The starting design was a 72-residue helical minibinder set against Death-on-curing protein from Hyphomicrobiales. Its first helix lay along the target and supplied most of the interface, while its second and third helices touched opposite edges of the site. All structures and changes in binding described here came from computation, not measurement.

Target sequence: MSEPVWINVPLATDIHSEQLALFGGPAGLRDRALLESALARAPNKYVYGETDLAALAAAYAFGLARNHPFIDGNKRAAFGCMIVFLGLNDIDFDVEPAMAAAAILALAAGEVDEDGLTRWIRDNWPKGAAS

Starting binder sequence: QRRPPLSEEAIEADLIYIIIHAALAARGGGDFRRLRELRRRLERVIEDNPDYPETNEKALRLLEQIEALAAQ

Backbone model:
């Protein structure tokens, strides 16, 4: 497998801003270093041998949800970055909306860890998609 | 075919999926077939879930964004 396409700070900021425009909420970055740290998780895991796109996507979602780098909208940004990462890497992660809502709520509540999120992504992997 | 109504949280999750895939489809000169598919999905969400006017307002704003992307 070739190296994944990564999310950088400008793209994550655009994802967040677009969701705020749609859903409302105060704008702003609470802590840039926390954003950079959250976005570094997936490439760092890859450098140390992680090649599973589901695990790399979970690293984005978990990092953003737990680091909370924005003033508002961190949970939606976490889910959005997970979807963008998979989409940039040719995985159309399209689950039933009720299942997606439950995952976002569980992530927001701290009720799922990174490994649990990885398993959930794999359990809902699109049929016929490459790993 | 009618679908069961979604919860407000489920509607919002579907809007996240739709806005992201519309942005991805608009890249590189535009995948207009995909944008039309996403527009139809969004129209179904609006039609099937009339009980959430604030969320439907969000969905209508997203519909305008998708139509603008498809027009470019």
């Amino acid at each position: 497998m070739s190296e994944p396409v990564w999310i950088n700070v400008p793209l994550a900021t655009d994802i967040h801003s677009e969701q705020l425009a749609l859903f409302g909420g105060p704008a702003g970055l609470r802590d840039r270093a926390l954003l950079e740290s959250a976005l570094a998780r997936a490439p760092n895991k890859y450098v140390y041998g992680e090649t599973d796109l589901a695990a790399l996507a979970a690293a984005y979602a978990f990092g953003l949800a737990r680091n909370h780098p924005f003033i508002d909208g961190n949970k939606r940004a976490a889910f959005g970055c997970m979807i963008v990462f998979l989409g940039l890497n040719d995985i159309d992660f399209d689950v039933e909306p009720a299942m997606a809502a439950a995952a976002i709520l569980a992530l927001a509540a701290g009720e799922v860890d990174e490994d649990g999120l990885t398993r959930w992504i794999r359990d809902n992997w699109p049929k016929g998609a490459a790993s | 075919q009618r679908r069961p109504p979604l919860s407000e949280e489920a509607i919002e999750a579907d809007l996240i999926y739709i806005i992201i895939h519309a942005a991805l489809a608009a890249r590189g000169g535009g995948d207009f077939r995909r944008l039309r598919e996403l527009r139809r999905r969004l129209e179904r969400v609006i039609e099937d879930n009339p009980d959430y006017p604030e969320t439907n307002e969000k969905a209508l704003r997203l519909l305008e964004q998708i139509e603008a992307l498809a027009a470019q």

In the middle of the site, binder I16 lay against target F23, R76 and F79, and binder I20 against target G80, I83 and V84. At one edge, binder R34 and R41 formed salt bridges with target D92 and D94; at the other, the third helix rested on target L22 and F23. Each variant was made from the best binder so far, called the parent, and compared with it.

The first variant examined I to K at position 16 with H to N at position 21, both in the first helix. Predicted binding was greatly diminished. The lysine left target F23 and hydrogen-bonded to the backbone of target R76, bringing two positive charges close together. The asparagine only grazed target D92, where histidine had rested. Charge repulsion was a plausible cost, though either substitution could have contributed.

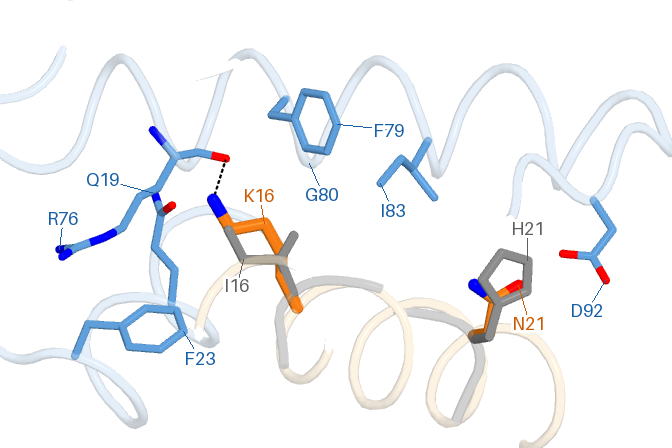
I to K at position 16 and H to N at position 21 near target F23, R76 and D92, with old side chains gray, new ones orange and target residues blue. Throughout, dashed lines are the polar contacts of just the one model drawn; the text counts only contacts that most of the models share.

Given E to H at position 9 and H to F at position 21, the next variant was expected to fall far short of the parent. Binder E9 had skimmed target A101 and L105, and binder H21 had leaned on target D92. The variant could not be placed reliably on the target, so no new contacts were available to explain the loss.

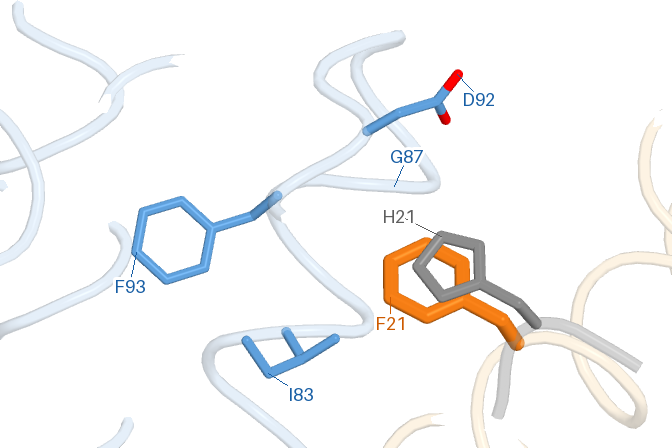
H to F at position 21, with target I83, G87, D92 and F93.

With A to Y at position 10 and I to H at position 19, modelled binding deteriorated sharply. The tyrosine kept alanine's contact with target A98 but lost target P97, while the histidine reached beyond target E18 to Q19 and L22. Binder L6 and A13 also lost contacts, suggesting that the bulky ring displaced this end of the first helix, although its effect was not isolated.

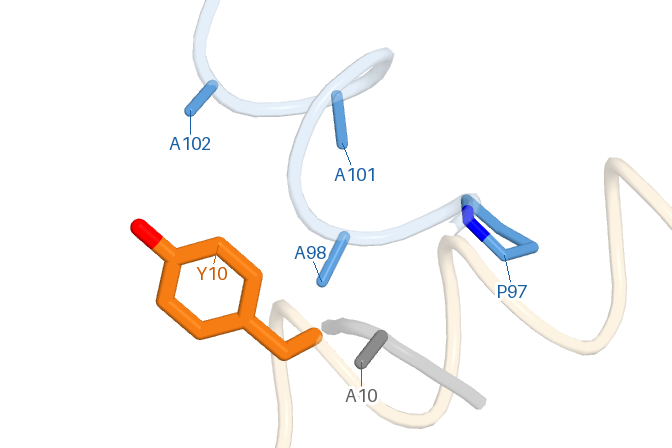
A to Y at position 10, with target P97, A98 and A101.

In comparison to the parent, the binder carrying R to L at position 61 showed essentially no change in predicted affinity. The arginine, in the third helix, had hydrogen-bonded to the backbone of target L22, whereas leucine made no lasting contact. That bond appeared dispensable, perhaps because water can readily replace a hydrogen bond at an interface's edge. The parent was kept.

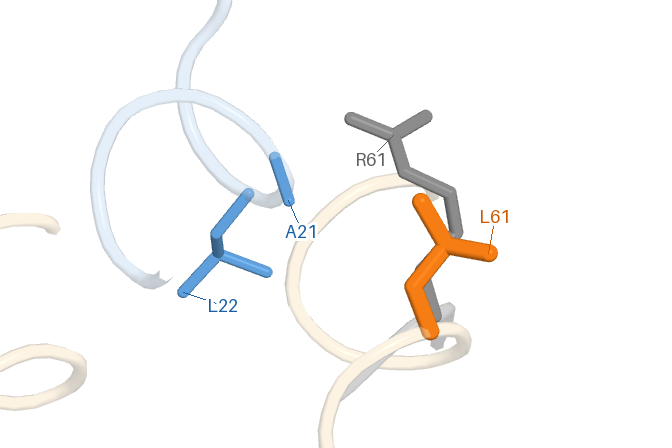
R to L at position 61, with target A21 and L22.

The variant with A to L at position 10 was computed to be strongly affinity-lowering. Alanine had fitted against target P97 and A98, and with leucine no dependable bound arrangement emerged. Because this substitution came alone, it gave firmer grounds to infer that the position had little room for a larger side chain.

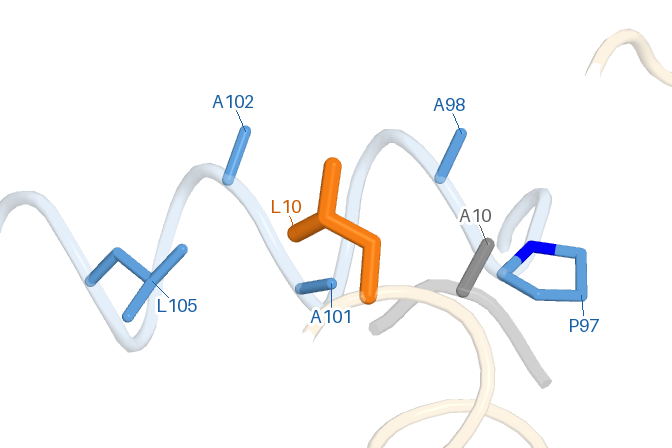
A to L at position 10, with target P97, A98 and A101.

The variant combining L to Q at position 15 and I to V at position 20 was predicted to bind much worse. Binder L15 had touched target F23, and binder I20 had covered target G80, I83 and V84. Making one side chain polar and shortening the other may have weakened hydrophobic packing, but the variant's placement was too uncertain to show this.

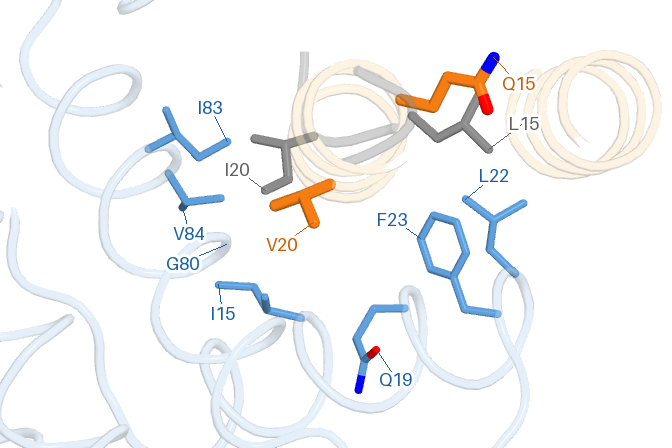
L to Q at position 15 and I to V at position 20, with target F23, G80, I83 and V84.

Next, Y to L at position 17 was examined, and predicted binding was enhanced. This first-helix tyrosine had hydrogen-bonded to target D92 and lain along target loop residues F93 and D94. Leucine instead settled against target F79, V95 and A100, and binder H21 gained a hydrogen bond to the backbone of target F93. The nonpolar packing may have outweighed the lost contacts. This variant became the parent.

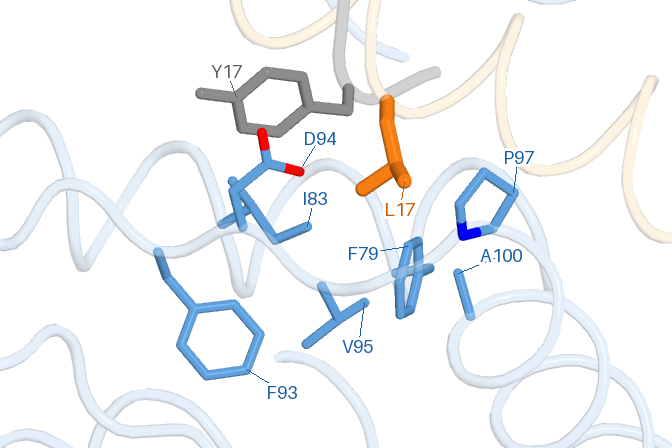
Y to L at position 17, with target F79, F93, V95 and A100.

Given L to Y at position 17 and I to Y at position 66, the following variant was expected to surpass the parent. Binder Y17 recovered its loop contacts. In the third helix, where isoleucine had made no persistent contact, Y66 lay against target E18 and hydrogen-bonded to it. Binder E12 also gained a salt bridge with target R76.

This variant became the parent. It differed from the start only at position 66, so its predicted advantage over the start belonged to Y66, probably because the longer side chain carried a hydroxyl within reach of the carboxylate. Restoring Y17 need not have helped, since L17 was never paired with Y66.

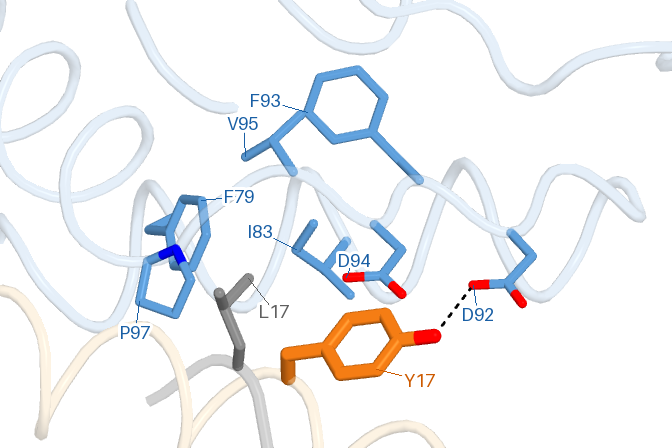
L to Y at position 17, with target F79, D92, F93 and D94.

With I to Y at position 16 and I to L at position 20, modelled binding deteriorated. The tyrosine hydrogen-bonded to the backbone of target I15 and spread onto target E18, L22 and G80, but left target F79. The leucine exchanged target I83 for I15. Broader contact was no guarantee of a better fit, and the two isoleucines may have matched the central surface more closely.

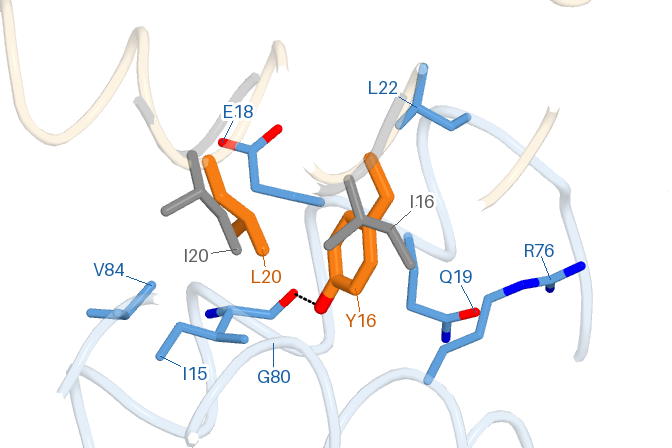
I to Y at position 16 and I to L at position 20, with target I15, E18, R76 and V84.

Compared with the parent, the binder carrying A to K at position 10 and I to V at position 20 showed a large loss of predicted affinity. Lysine touched target A98 where alanine had touched P97, and the shorter valine no longer reached target G80. Both could have mattered, and the result again fitted a need for a small residue at position 10.

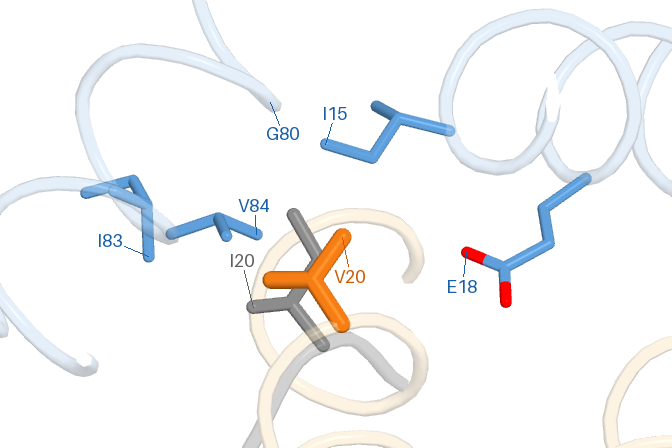
I to V at position 20, with target G80, I83 and V84.

The variant with E to K at position 12 and L to F at position 62 was computed to be roughly affinity-preserving. In the first helix, lysine stayed against target F23 but replaced the salt bridge to target R76 with a pairing of like charges. In the third, phenylalanine kept leucine's contacts with target E18 and L22 and added target A21. The effects may have cancelled, or both may have been small. Neither substitution was carried forward.

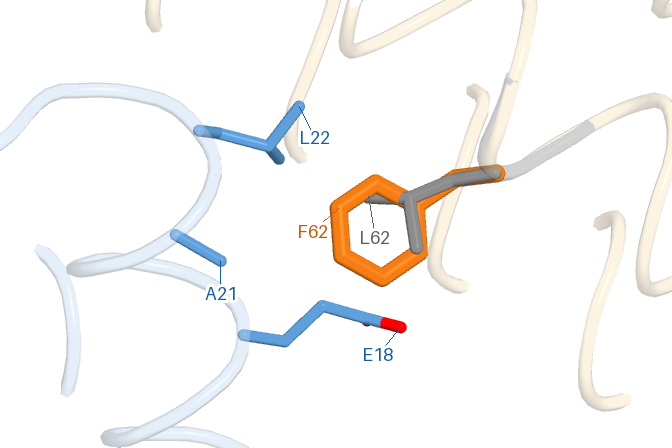
L to F at position 62, with target E18, A21 and L22.

The variant combining Y to N at position 17 and Y to R at position 66 was predicted to bind much worse. Asparagine lost tyrosine's hydrogen bond to target D92 and only brushed the surrounding surface. Arginine formed a salt bridge with target E18 but lacked the ring's packing against it. The new charge pair apparently could not make up for removing both aromatic side chains.

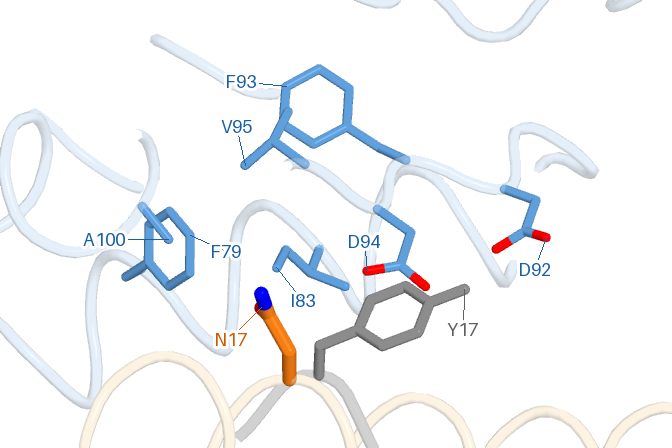
Y to N at position 17, with target F79, D92, F93 and D94.

Then K to L at position 58 and A to Y at position 59, both in the third helix, were examined. Predicted binding was greatly diminished. Leucine touched target L22 as lysine had, and tyrosine pressed against target L22 and F23 where alanine had hardly reached. Binder I19 lost touch with target E18, which might reflect crowding, but the contacts did not clearly explain so large a drop.

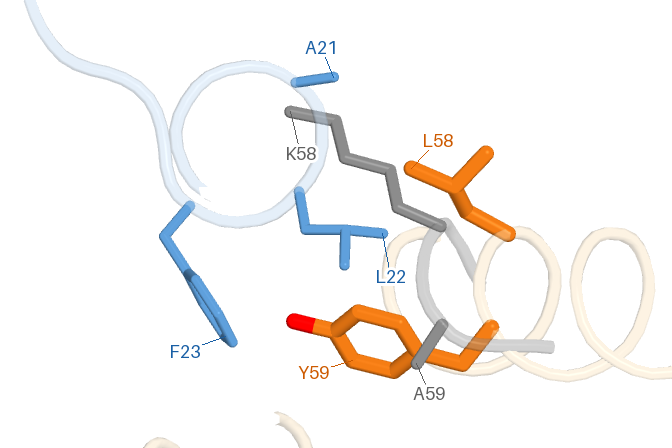
K to L at position 58 and A to Y at position 59, with target A21, L22 and F23.

Given R to K at position 27, the next variant was expected to about equal the parent. This loop arginine had only grazed target L88, and lysine made no sustained contact. A substitution that conserved charge at the margin of the site presumably had little to disturb. The parent was retained.

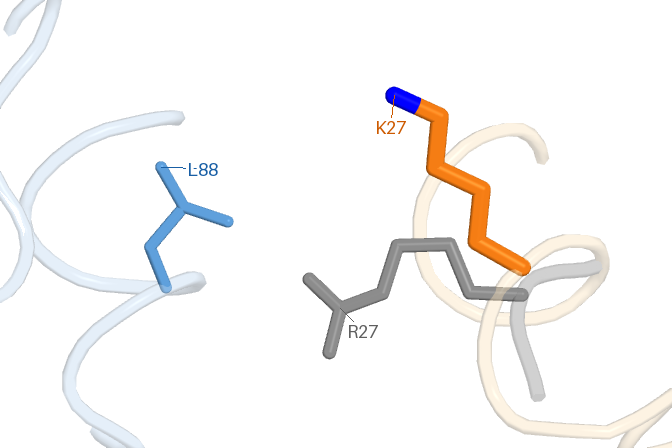
R to K at position 27, with target L88.

With E to M at position 9 and L to N at position 62, modelled binding deteriorated sharply. Methionine kept glutamate's contact with target L105 and added A101. Asparagine, however, gave up leucine's packing against target L22 and scarcely reached E18. Since phenylalanine had been tolerated at position 62, loss of hydrophobic bulk there seemed the likelier cause, though neither substitution was tested alone.

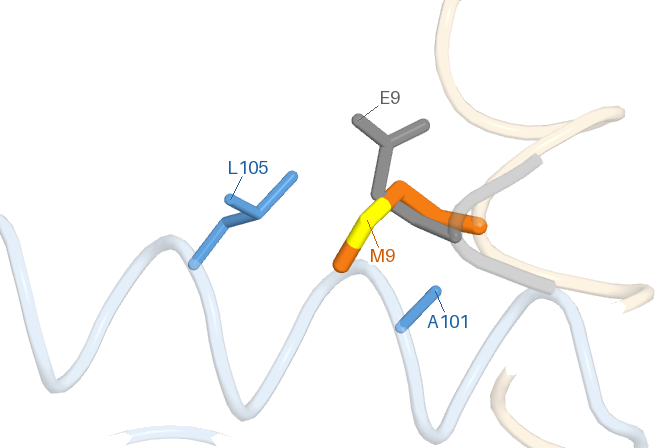
E to M at position 9, with target A101 and L105.

In comparison to the parent, the binder carrying E to L at position 12 showed a large loss of predicted affinity. Leucine still touched target F23 but could not form the salt bridge with target R76. That might seem a complete explanation, yet the earlier lysine variant had also lost the bridge with no net predicted cost. Either its F62 had compensated, or this position preferred a long polar side chain of either charge to a hydrophobic one.

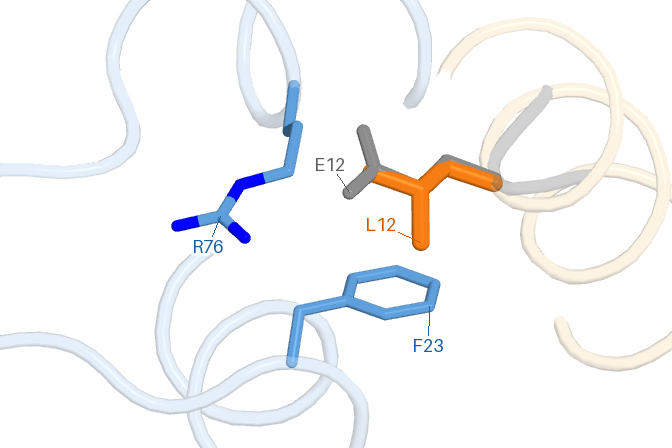
E to L at position 12, with target F23 and R76.

The variant with A to M at position 13 and I to R at position 20 was computed to be affinity-enhancing. Alanine had merely skimmed a nonpolar patch, whereas methionine extended from the first helix onto target F79, A100 and A101. Arginine gave up target G80 and I83 but kept V84, lay along I15 and formed a salt bridge with E18. Its hydrocarbon stem could preserve some packing while its charged tip met the acid. Both changes were chemically reasonable, and the credit could not be divided. This variant became the parent.

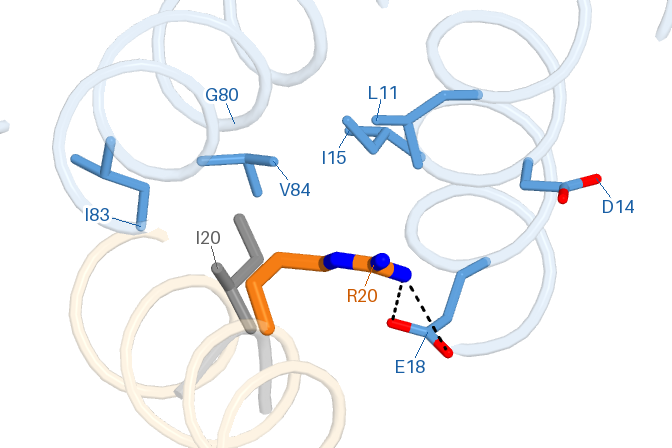
I to R at position 20, with target I15, E18 and V84.

The variant with M to F at position 13 was predicted to bind about as well as the parent. Phenylalanine covered target F79, A100 and A101 as methionine had and also reached I104, while binder E12 lost its packing against target R76. The patch seemed to accept either large hydrophobic side chain, and methionine stayed.

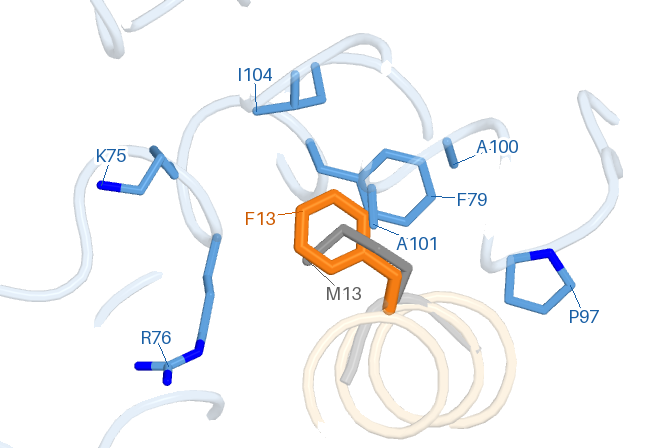
M to F at position 13, with target F79, A100, A101 and I104.

Next, L to V at position 15 was examined with T to K at position 55. Predicted binding was greatly diminished. Both new residues still touched target F23, but the third helix lost threonine's hydrogen bond to the backbone of target L22. Binder E12 also lost its salt bridge to target R76, and binder I19 its contact with target E18. One or both substitutions may have shifted how the helices sat around target F23.

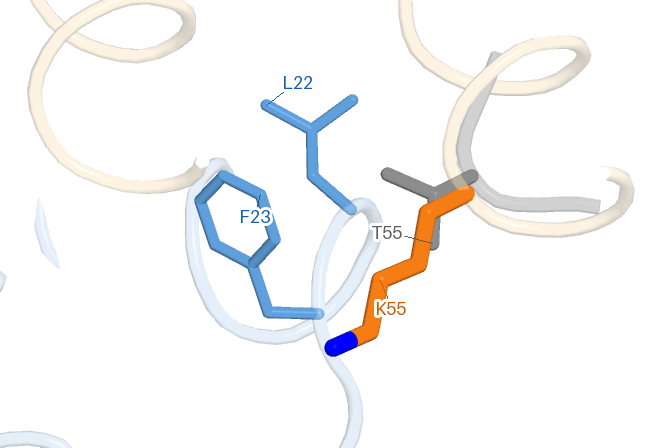
T to K at position 55, with target L22 and F23.

The best design overall carried A to M at position 13, I to R at position 20 and I to Y at position 66. It was predicted to bind far better than the start, and its interface was modelled with confidence.

Final binder sequence: QRRPPLSEEAIEMDLIYIIRHAALAARGGGDFRRLRELRRRLERVIEDNPDYPETNEKALRLLEQYEALAAQ

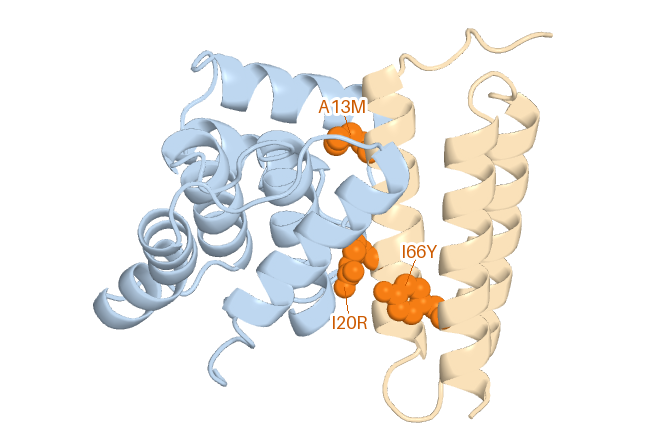
The whole final complex, with the target pale blue, the binder pale orange and the side chains that differ from the start as orange spheres.

Taken together, the predictions favored a first helix with side chains sized to the target's nonpolar surface: alanine at position 10 against target P97, methionine or phenylalanine at 13 over target F79 and A100, and leucine at 15 and isoleucine at 16 beside target F23. Position 17 accepted tyrosine against the target's loop or leucine against its hydrophobic residues, with leucine ahead in the only direct comparison. In the third helix, the favored designs kept T55, K58, a small residue at 59 and a large hydrophobic one at 62, all near target L22.

Around that packing, the predictions favored partners for the target's charges: tyrosine at 66 and arginine at 20 for target E18, and glutamate at 12 for target R76. Binder R34 and R41 paired with target D92 and D94, though they were never varied. The clearest things to avoid were a larger residue at 10 and leucine at 12. Less certainly, because the substitutions came in pairs, the predictions disfavored lysine or tyrosine at 16, valine at 20, asparagine at 17 or 62, added bulk at 55 or 59, and replacing the binder's L15 or H21.